# Fitting a minibinder to a YbaB/EbfC protein

The starting design is a 63-residue, three-helix minibinder that lies against the helices of a Streptomyces nucleoid-associated protein of the YbaB/EbfC family. Nothing here is measured in a lab: every structure and every outcome is a computed prediction.

Target: MPERESVDFTSLAVQAQQMQDRLSEVQADMAAVEAVGHGGGGLVTATVSGEGRLVALRMDPSVIDPADPETLTDMIIAAVDGAHLAVAKERLKHMTDVTDSIGGIVDRLHRSTSDAGPGVTPVFPSRRERPSAARPTRRQR

Starting binder: SPSISFSELKEILKNAPPEERERIVEEYTDRLYEELVEAYGQPEVISEVIKVVRKALLIFINL

This is the structural model for those sequences.
């Protein structure tokens, strides 16, 4: 019997579960993100959640001027926009971390197929290859 | 045929027009599926790996 590079289906299934668990953790972390944005040089601050809700708005009393409400509204908009940008950066950072983790596992699996090397791979392709009719067809939307 | 590394894929996705990113993910994951099934011979387990990879990449490109 030809010997393949050690195919350990238990290990492969474990790696799939590790990937799913990590992705679930990161999705939870992204939902829990809160970030602060600033306006007026920091005289106005806004806090936004990972779900996009404005959860806090604070301002120094010095920016409250009934004769000039438009400057205050501009500072508020800047703070809220900055908070949304900060949330987006944090959410992207979390997903980048998990995709790097997943990529490391995928690349190791891929390298293991390459390192299986001569005398393993060419044996089976055309002789016994069945159409992969049982394979999930991926429909493009 | 040769496939790109996962880190190369992420760089390609960052630079690709947004409307092409889903197609690139699907092409990469379809090729990865074929290569891993060829190597490991376990289409059900490998399908589960690919589903997780595809889900993560689709979330990543839509942030």
């Amino acid at each position: 019997m030809p010997e393949r590079e050690s195919v350990d289906f238990t290990s492969l299934a474990v790696q799939a579960q590790q990937m799913q668990d990590r992705l679930s953790e990161v999705q939870a972390d992204m939902a829990a993100v809160e970030a602060v944005g600033h306006g007026g040089g920091g005289l106005v601050t806004a806090t936004v959640s990972g779900e996009g809700r404005l959860v806090a708005l604070r301002m120094d009393p010095s920016v409250i001027d009934p004769a000039d409400p438009e400057t205050l509204t501009d500072m508020i908009i800047a703070a809220v926009d900055g908070a949304h940008l900060a949330v987006a950066k944090e959410r992207l950072k979390h997903m980048t971390d998990v995709t790097d983790s997943i990529g490391g596992i995928v690349d190791r699996l891929h390298r293991s197929t390459s390192d299986a090397g001569p005398g393993v791979t060419p044996v089976f392709p055309s002789r016994r290859e069945r159409p992969s009719a049982a394979r999930p067809t991926r429909r493009q939307r | 045929s040769p496939s790109i590394s996962f880190s190369e894929l992420k760089e390609i996705l960052k630079n690709a027009p947004p409307e092409e990113r889903e197609r690139i993910v699907e092409e990469y994951t379809d090729r990865l599926y074929e290569e891993l099934v060829e190597a490991y011979g376990q289409p059900e387990v490998i399908s589960e790996v690919i589903k997780v990879v595809r889900k993560a990449l689709l979330i990543f490109i839509n942030l």

The binder's helix 1 sets F6 and K10 against the target's T99 to D107 stretch, and helix 2 continues along target V106, L109 and T113. Helix 3 and the tail cover a largely nonpolar target surface that includes L12, M19, L23, L92 and M95. Each mutant is compared with the parent sequence, meaning the best design so far, and all changes are in the binder.

## Helices 1 and 3 and the adjoining loops

Problem: Binder F6, in helix 1, rests against target T99, I102 and G103, and its backbone hydrogen-bonds to D107. K51, in helix 3, has no lasting partner. Would F6E/K51Q be a step backward?

Solution: No, the prediction is more like standing still. The binder shifts, E6 trades the old contacts for a hydrogen bond to the target's G103 backbone, and Q51 stays free. That bond may offset the lost ring. The parent sequence stays.

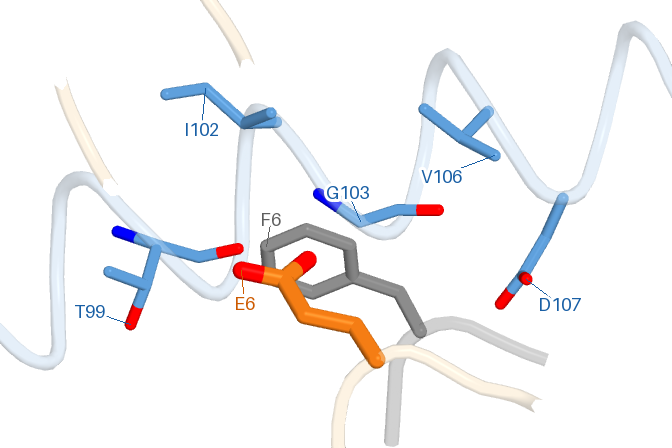
F6E beside target T99, I102, G103 and D107, with the old side chain gray, the new one orange and target residues blue. Here and below, any dashes link polar atoms that lie close in one sampled model; the discussion ignores those that don't recur across predictions.

Problem: Binder S7, in helix 1, makes no consistent contact, while I46, in helix 3, only grazes target L12. Would S7K/I46L hurt the binder's grip?

Solution: No, it is predicted to improve it, and this mutant becomes the parent sequence. The pose adjusts and L46 meets target F9, while K7 finds no partner. Leucine branches farther from the backbone and may reach that ring more easily, though neither change is tested alone.

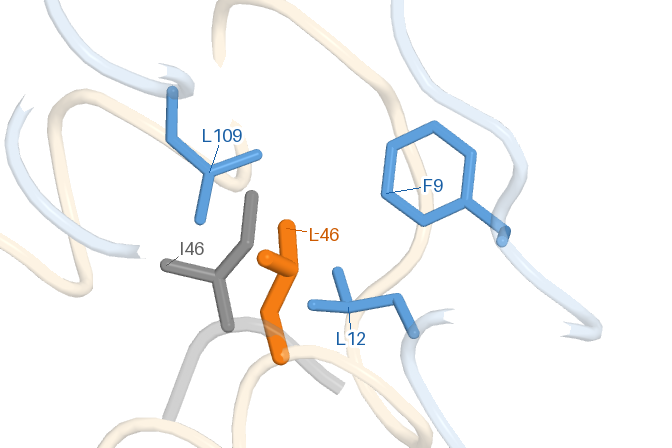
I46L with target F9, L12 and L109.

Problem: Binder F6 still lies against target T99, I102 and G103. Is binding enhanced by F6L?

Solution: No, predicted binding is essentially unaltered, and F6 stays. In a shifted pose, L6 keeps I102 and G103 but loses T99, while binder F60 gains target M95. An aromatic ring seems optional here.

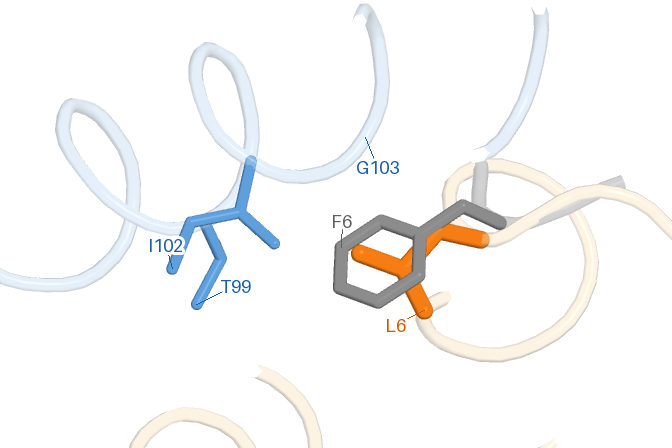
F6L near target T99, I102 and G103, with the old binder laid onto the new pose.

Problem: Binder Q42, in the loop before helix 3, touches target F9, and the binder's terminal L63 nestles among target M30, R91, L92 and M95. Would Q42K/L63I set the binder back?

Solution: No, it stands about still in the prediction, and neither change is kept. K42 still meets F9, while I63 holds only L92 and M95, which suggests that the contacts with M30 and R91 are dispensable.

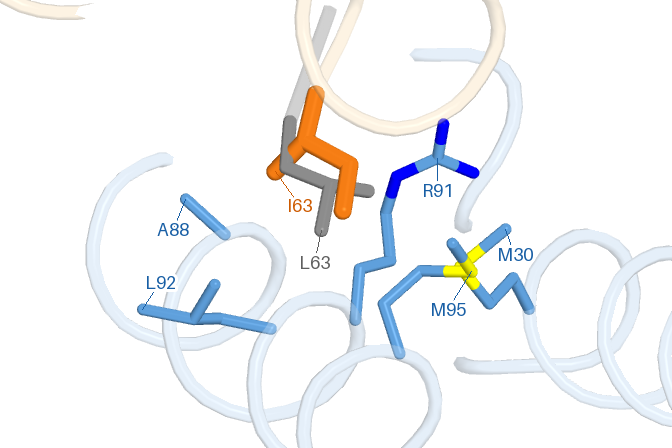
L63I among target M30, R91, L92 and M95.

## Around the target's I102 to T113 stretch

Problem: Binder L36, in helix 2, leans on target L109. Would L36V loosen the grip?

Solution: Yes, it is expected to weaken binding, so L36 stays. V36 still reaches L109, but the binder moves. Its Y40 loses target V7 and a hydrogen bond to the L109 backbone, and its V52 loses target I102. The longer leucine probably maintains a spacing that suits these other contacts.

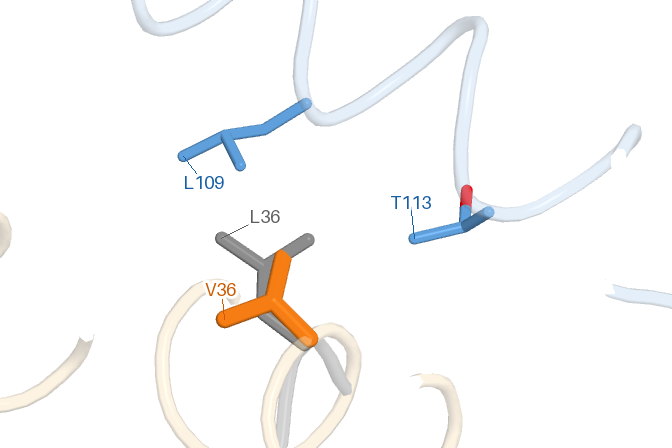
L36V near target L109 and T113, with the old binder laid onto the new pose.

Problem: Binder V53, in helix 3, touches target I102 and V106 in the parent sequence. Does V53F enhance binding?

Solution: Yes, modelled binding is enhanced, and V53F joins the parent sequence. F53 keeps both partners and adds target G103. Glycine has no side chain, so it plausibly leaves a hollow for the ring. As the pose shifts, binder E35 gains a hydrogen bond to target H110, binder F6 trades target I102 for D100, and binder Y40 trades target S112 for R4. Binder K10 loses its hydrogen bond to target T99.

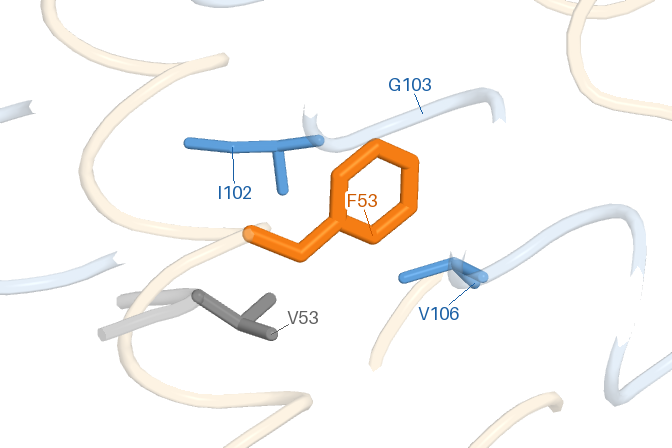
V53F with target I102, G103 and V106.

## Along the edges of the interface

Problem: Binder E34, in helix 2, just brushes target R141. Would E34R be a step backward?

Solution: No, predicted binding stays about level, and E34 remains. The pose shifts and R34 has no stable partner. Since reversing the charge matters so little, any attraction to R141 is probably faint.

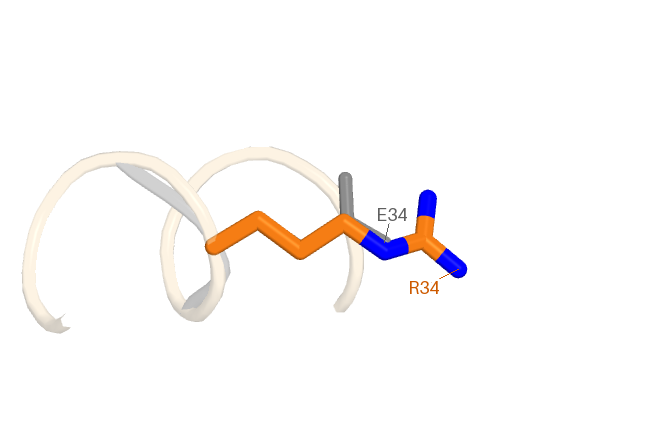
E34R, with the old binder laid onto the new pose and no target residue near enough to draw.

Problem: Binder I4, in the opening loop, skims target H110. Would I4T hurt the binder's hold?

Solution: No, binding is expected to hold steady, and I4 remains. T4 skims H110 too, while a shift parts binder Y40 from target R4. So glancing a contact seems to need no hydrophobic side chain.

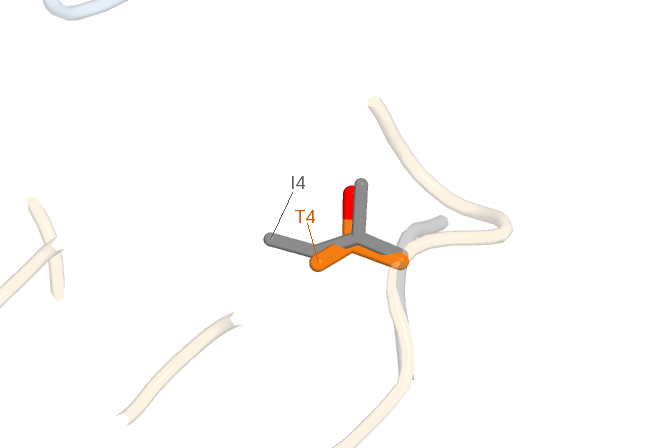
I4T, with the old binder laid onto the new pose and no target residue near enough to draw.

Problem: Binder K55, in helix 3, lies along target L23. Is binding strengthened by K55Q?

Solution: No, computed binding is much the same, and K55 stays. Q55 also lies along L23, so the contact likely uses the side chain's carbon stem and does not need its charge.

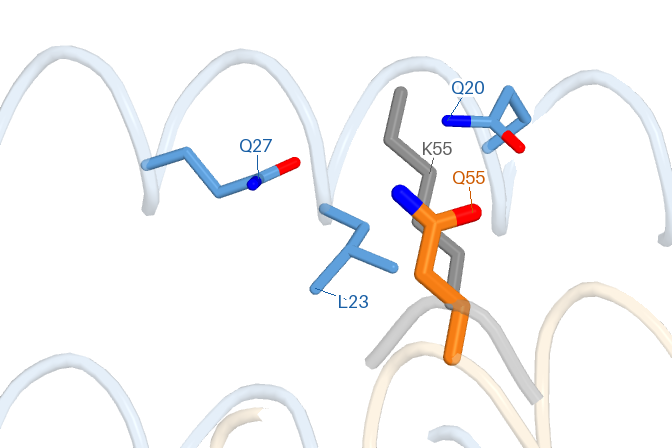
K55Q with target Q20, L23 and Q27.

## Helices 1 and 2 against the target

Problem: Binder F6 now covers target T99, D100 and G103, with its backbone hydrogen-bonded to D107, and binder Q42 touches target F9. Would F6Y/Q42H be a setback?

Solution: No, the prediction hardly moves, and the parent sequence stands. In a shifted pose, Y6 keeps those contacts, rests against D107, and adds hydrogen bonds to D100 and the T99 backbone. H42 still meets F9. New hydrogen bonds may only repay the cost of displacing water.

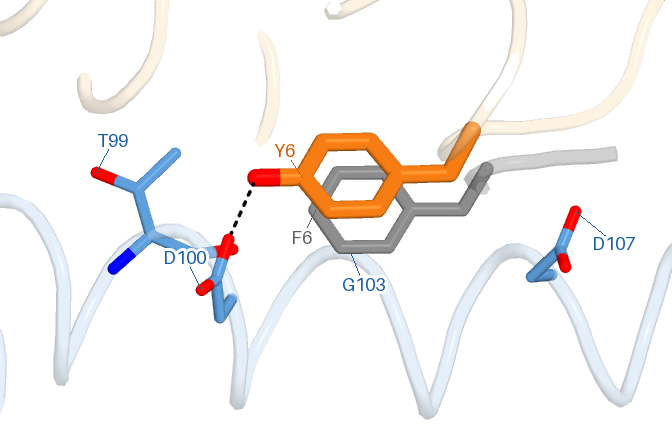
F6Y with target T99, D100, G103 and D107.

Problem: Binder L32, in helix 2, fits against target V106 and H110. Would L32F hurt the grip?

Solution: Yes, predicted binding weakens, so L32 stays. F32 has the same partners, but the binder shifts and its E35 loses the hydrogen bond to H110. The bulkier ring may push that pair out of alignment.

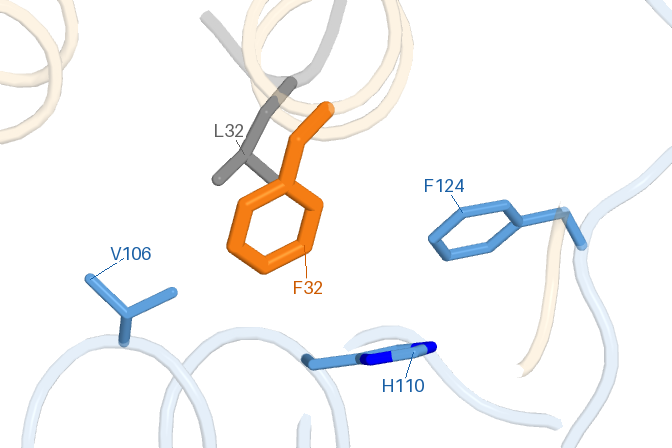
L32F with target V106, H110 and F124.

Problem: Binder K10, in helix 1, forms a salt bridge with target D100. Is binding enhanced by K10R?

Solution: No, it is essentially unaltered in the prediction, and K10 remains. R10 makes the same bridge, although binder Y40 loses target R4. Either positive side chain appears to serve.

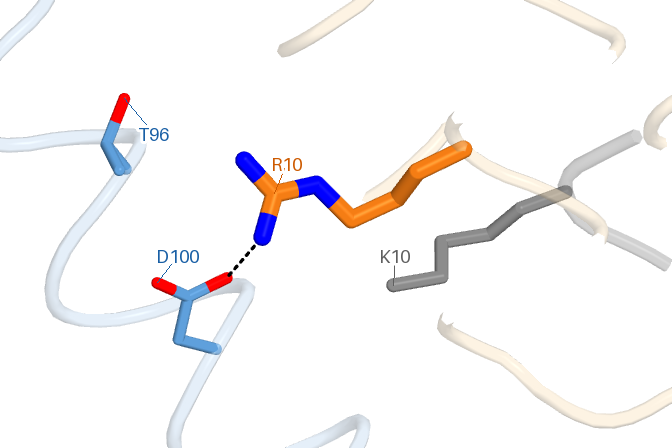
K10R with target T96 and D100.

Problem: Binder Y40, in helix 2, touches target R4, V7, F9 and T113 and hydrogen-bonds to the L109 backbone. Would Y40Q be a step backward?

Solution: No, the computed result is closer to standing still, and Y40 stays. Q40 keeps only T113, the pose shifts, and binder V45 loses target F9. The contacts do not explain why these losses cost so little.

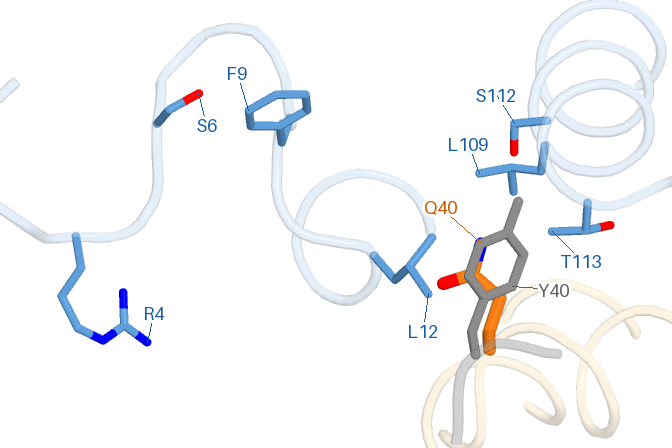
Y40Q with target R4, F9, L109 and T113.

## Helix 3, the tail and the flank of helix 2

Problem: Binder V49, in helix 3, sits against target L12, and binder L63 against target M30, R91, L92 and M95. Would V49W/L63H hurt the binder's grip?

Solution: Yes, predicted binding weakens greatly, and both changes are dropped. The binder cannot be placed reliably, so its new contacts are unknown. Tryptophan may be too large, or histidine too polar for its mostly oily neighbors, but the two effects cannot be separated.

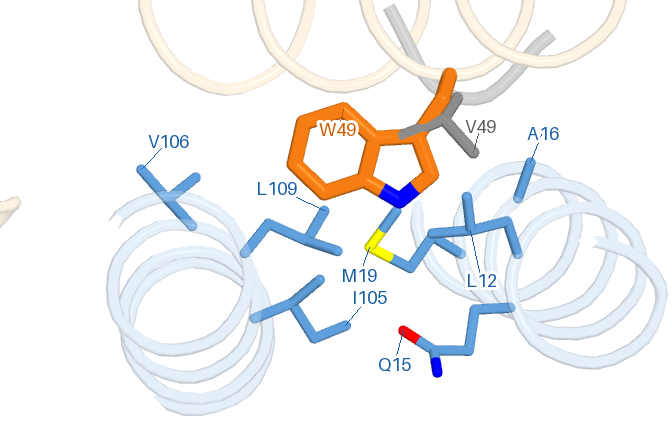
V49W with target L12, A16, M19, I105 and L109.

Problem: Binder I59, in helix 3, contacts target Q27 and M95. Does I59F enhance binding?

Solution: No, modelled binding is sharply diminished, and I59 stays. F59 touches the same residues, so the contacts alone do not explain the drop. A rigid ring may fit this space poorly.

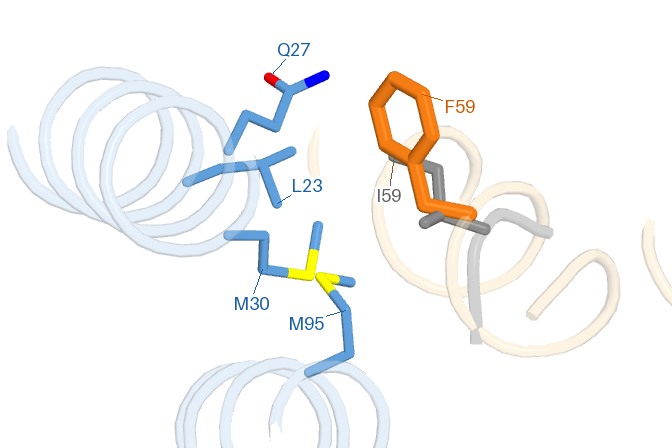
I59F with target L23, Q27, M30 and M95.

Problem: Binder E27, in helix 2, makes only fleeting contact with target T137 and R139. Would E27S set the binder back?

Solution: No, predicted binding stays about where it is, and E27 is retained. S27 has no regular partner, and a shift separates binder Y40 from target R4. This target loop probably contributes little.

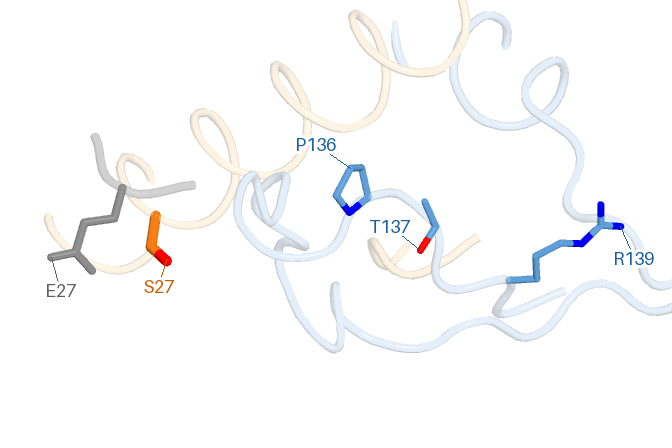
E27S with target P136, T137 and R139.

## The whole interface

The best design carries S7K/I46L/V53F. It is predicted to bind far better than the starting design, and its interface is modelled with confidence.

Final binder: SPSISFKELKEILKNAPPEERERIVEEYTDRLYEELVEAYGQPEVLSEVIKVFRKALLIFINL

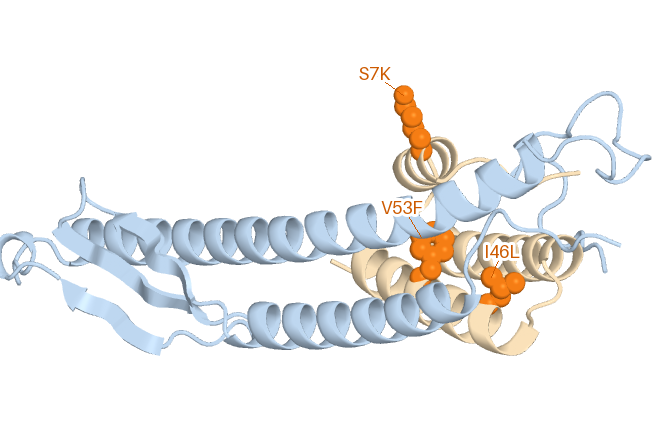
The final complex, with the target pale blue, the binder pale orange and side chains that differ from the start as orange spheres.

The predictions favor a hydrophobic face whose side chains are closely matched to the available space. On the binder's helix 3, that means phenylalanine at 53 over target I102, G103 and V106, and isoleucine at 59 against Q27 and M95. Leucine at 46 beside target F9 is favored as part of a pair with K7. Binder V45, V49, V52, A56, F60 and L63 complete this face, though none is tested alone. On helix 2, leucine is preferred at both 32 and 36, facing target V106, L109 and H110.

Elsewhere the predictions allow more freedom. Lysine or arginine at binder position 10 pairs with target D100, and positions 4, 6, 27, 34, 40, 42 and 55 accept the alternatives tried without clear gain. The changes they disfavor are shortening L36 to valine, placing phenylalanine at 32 or especially at 59, and combining tryptophan at 49 with histidine at 63.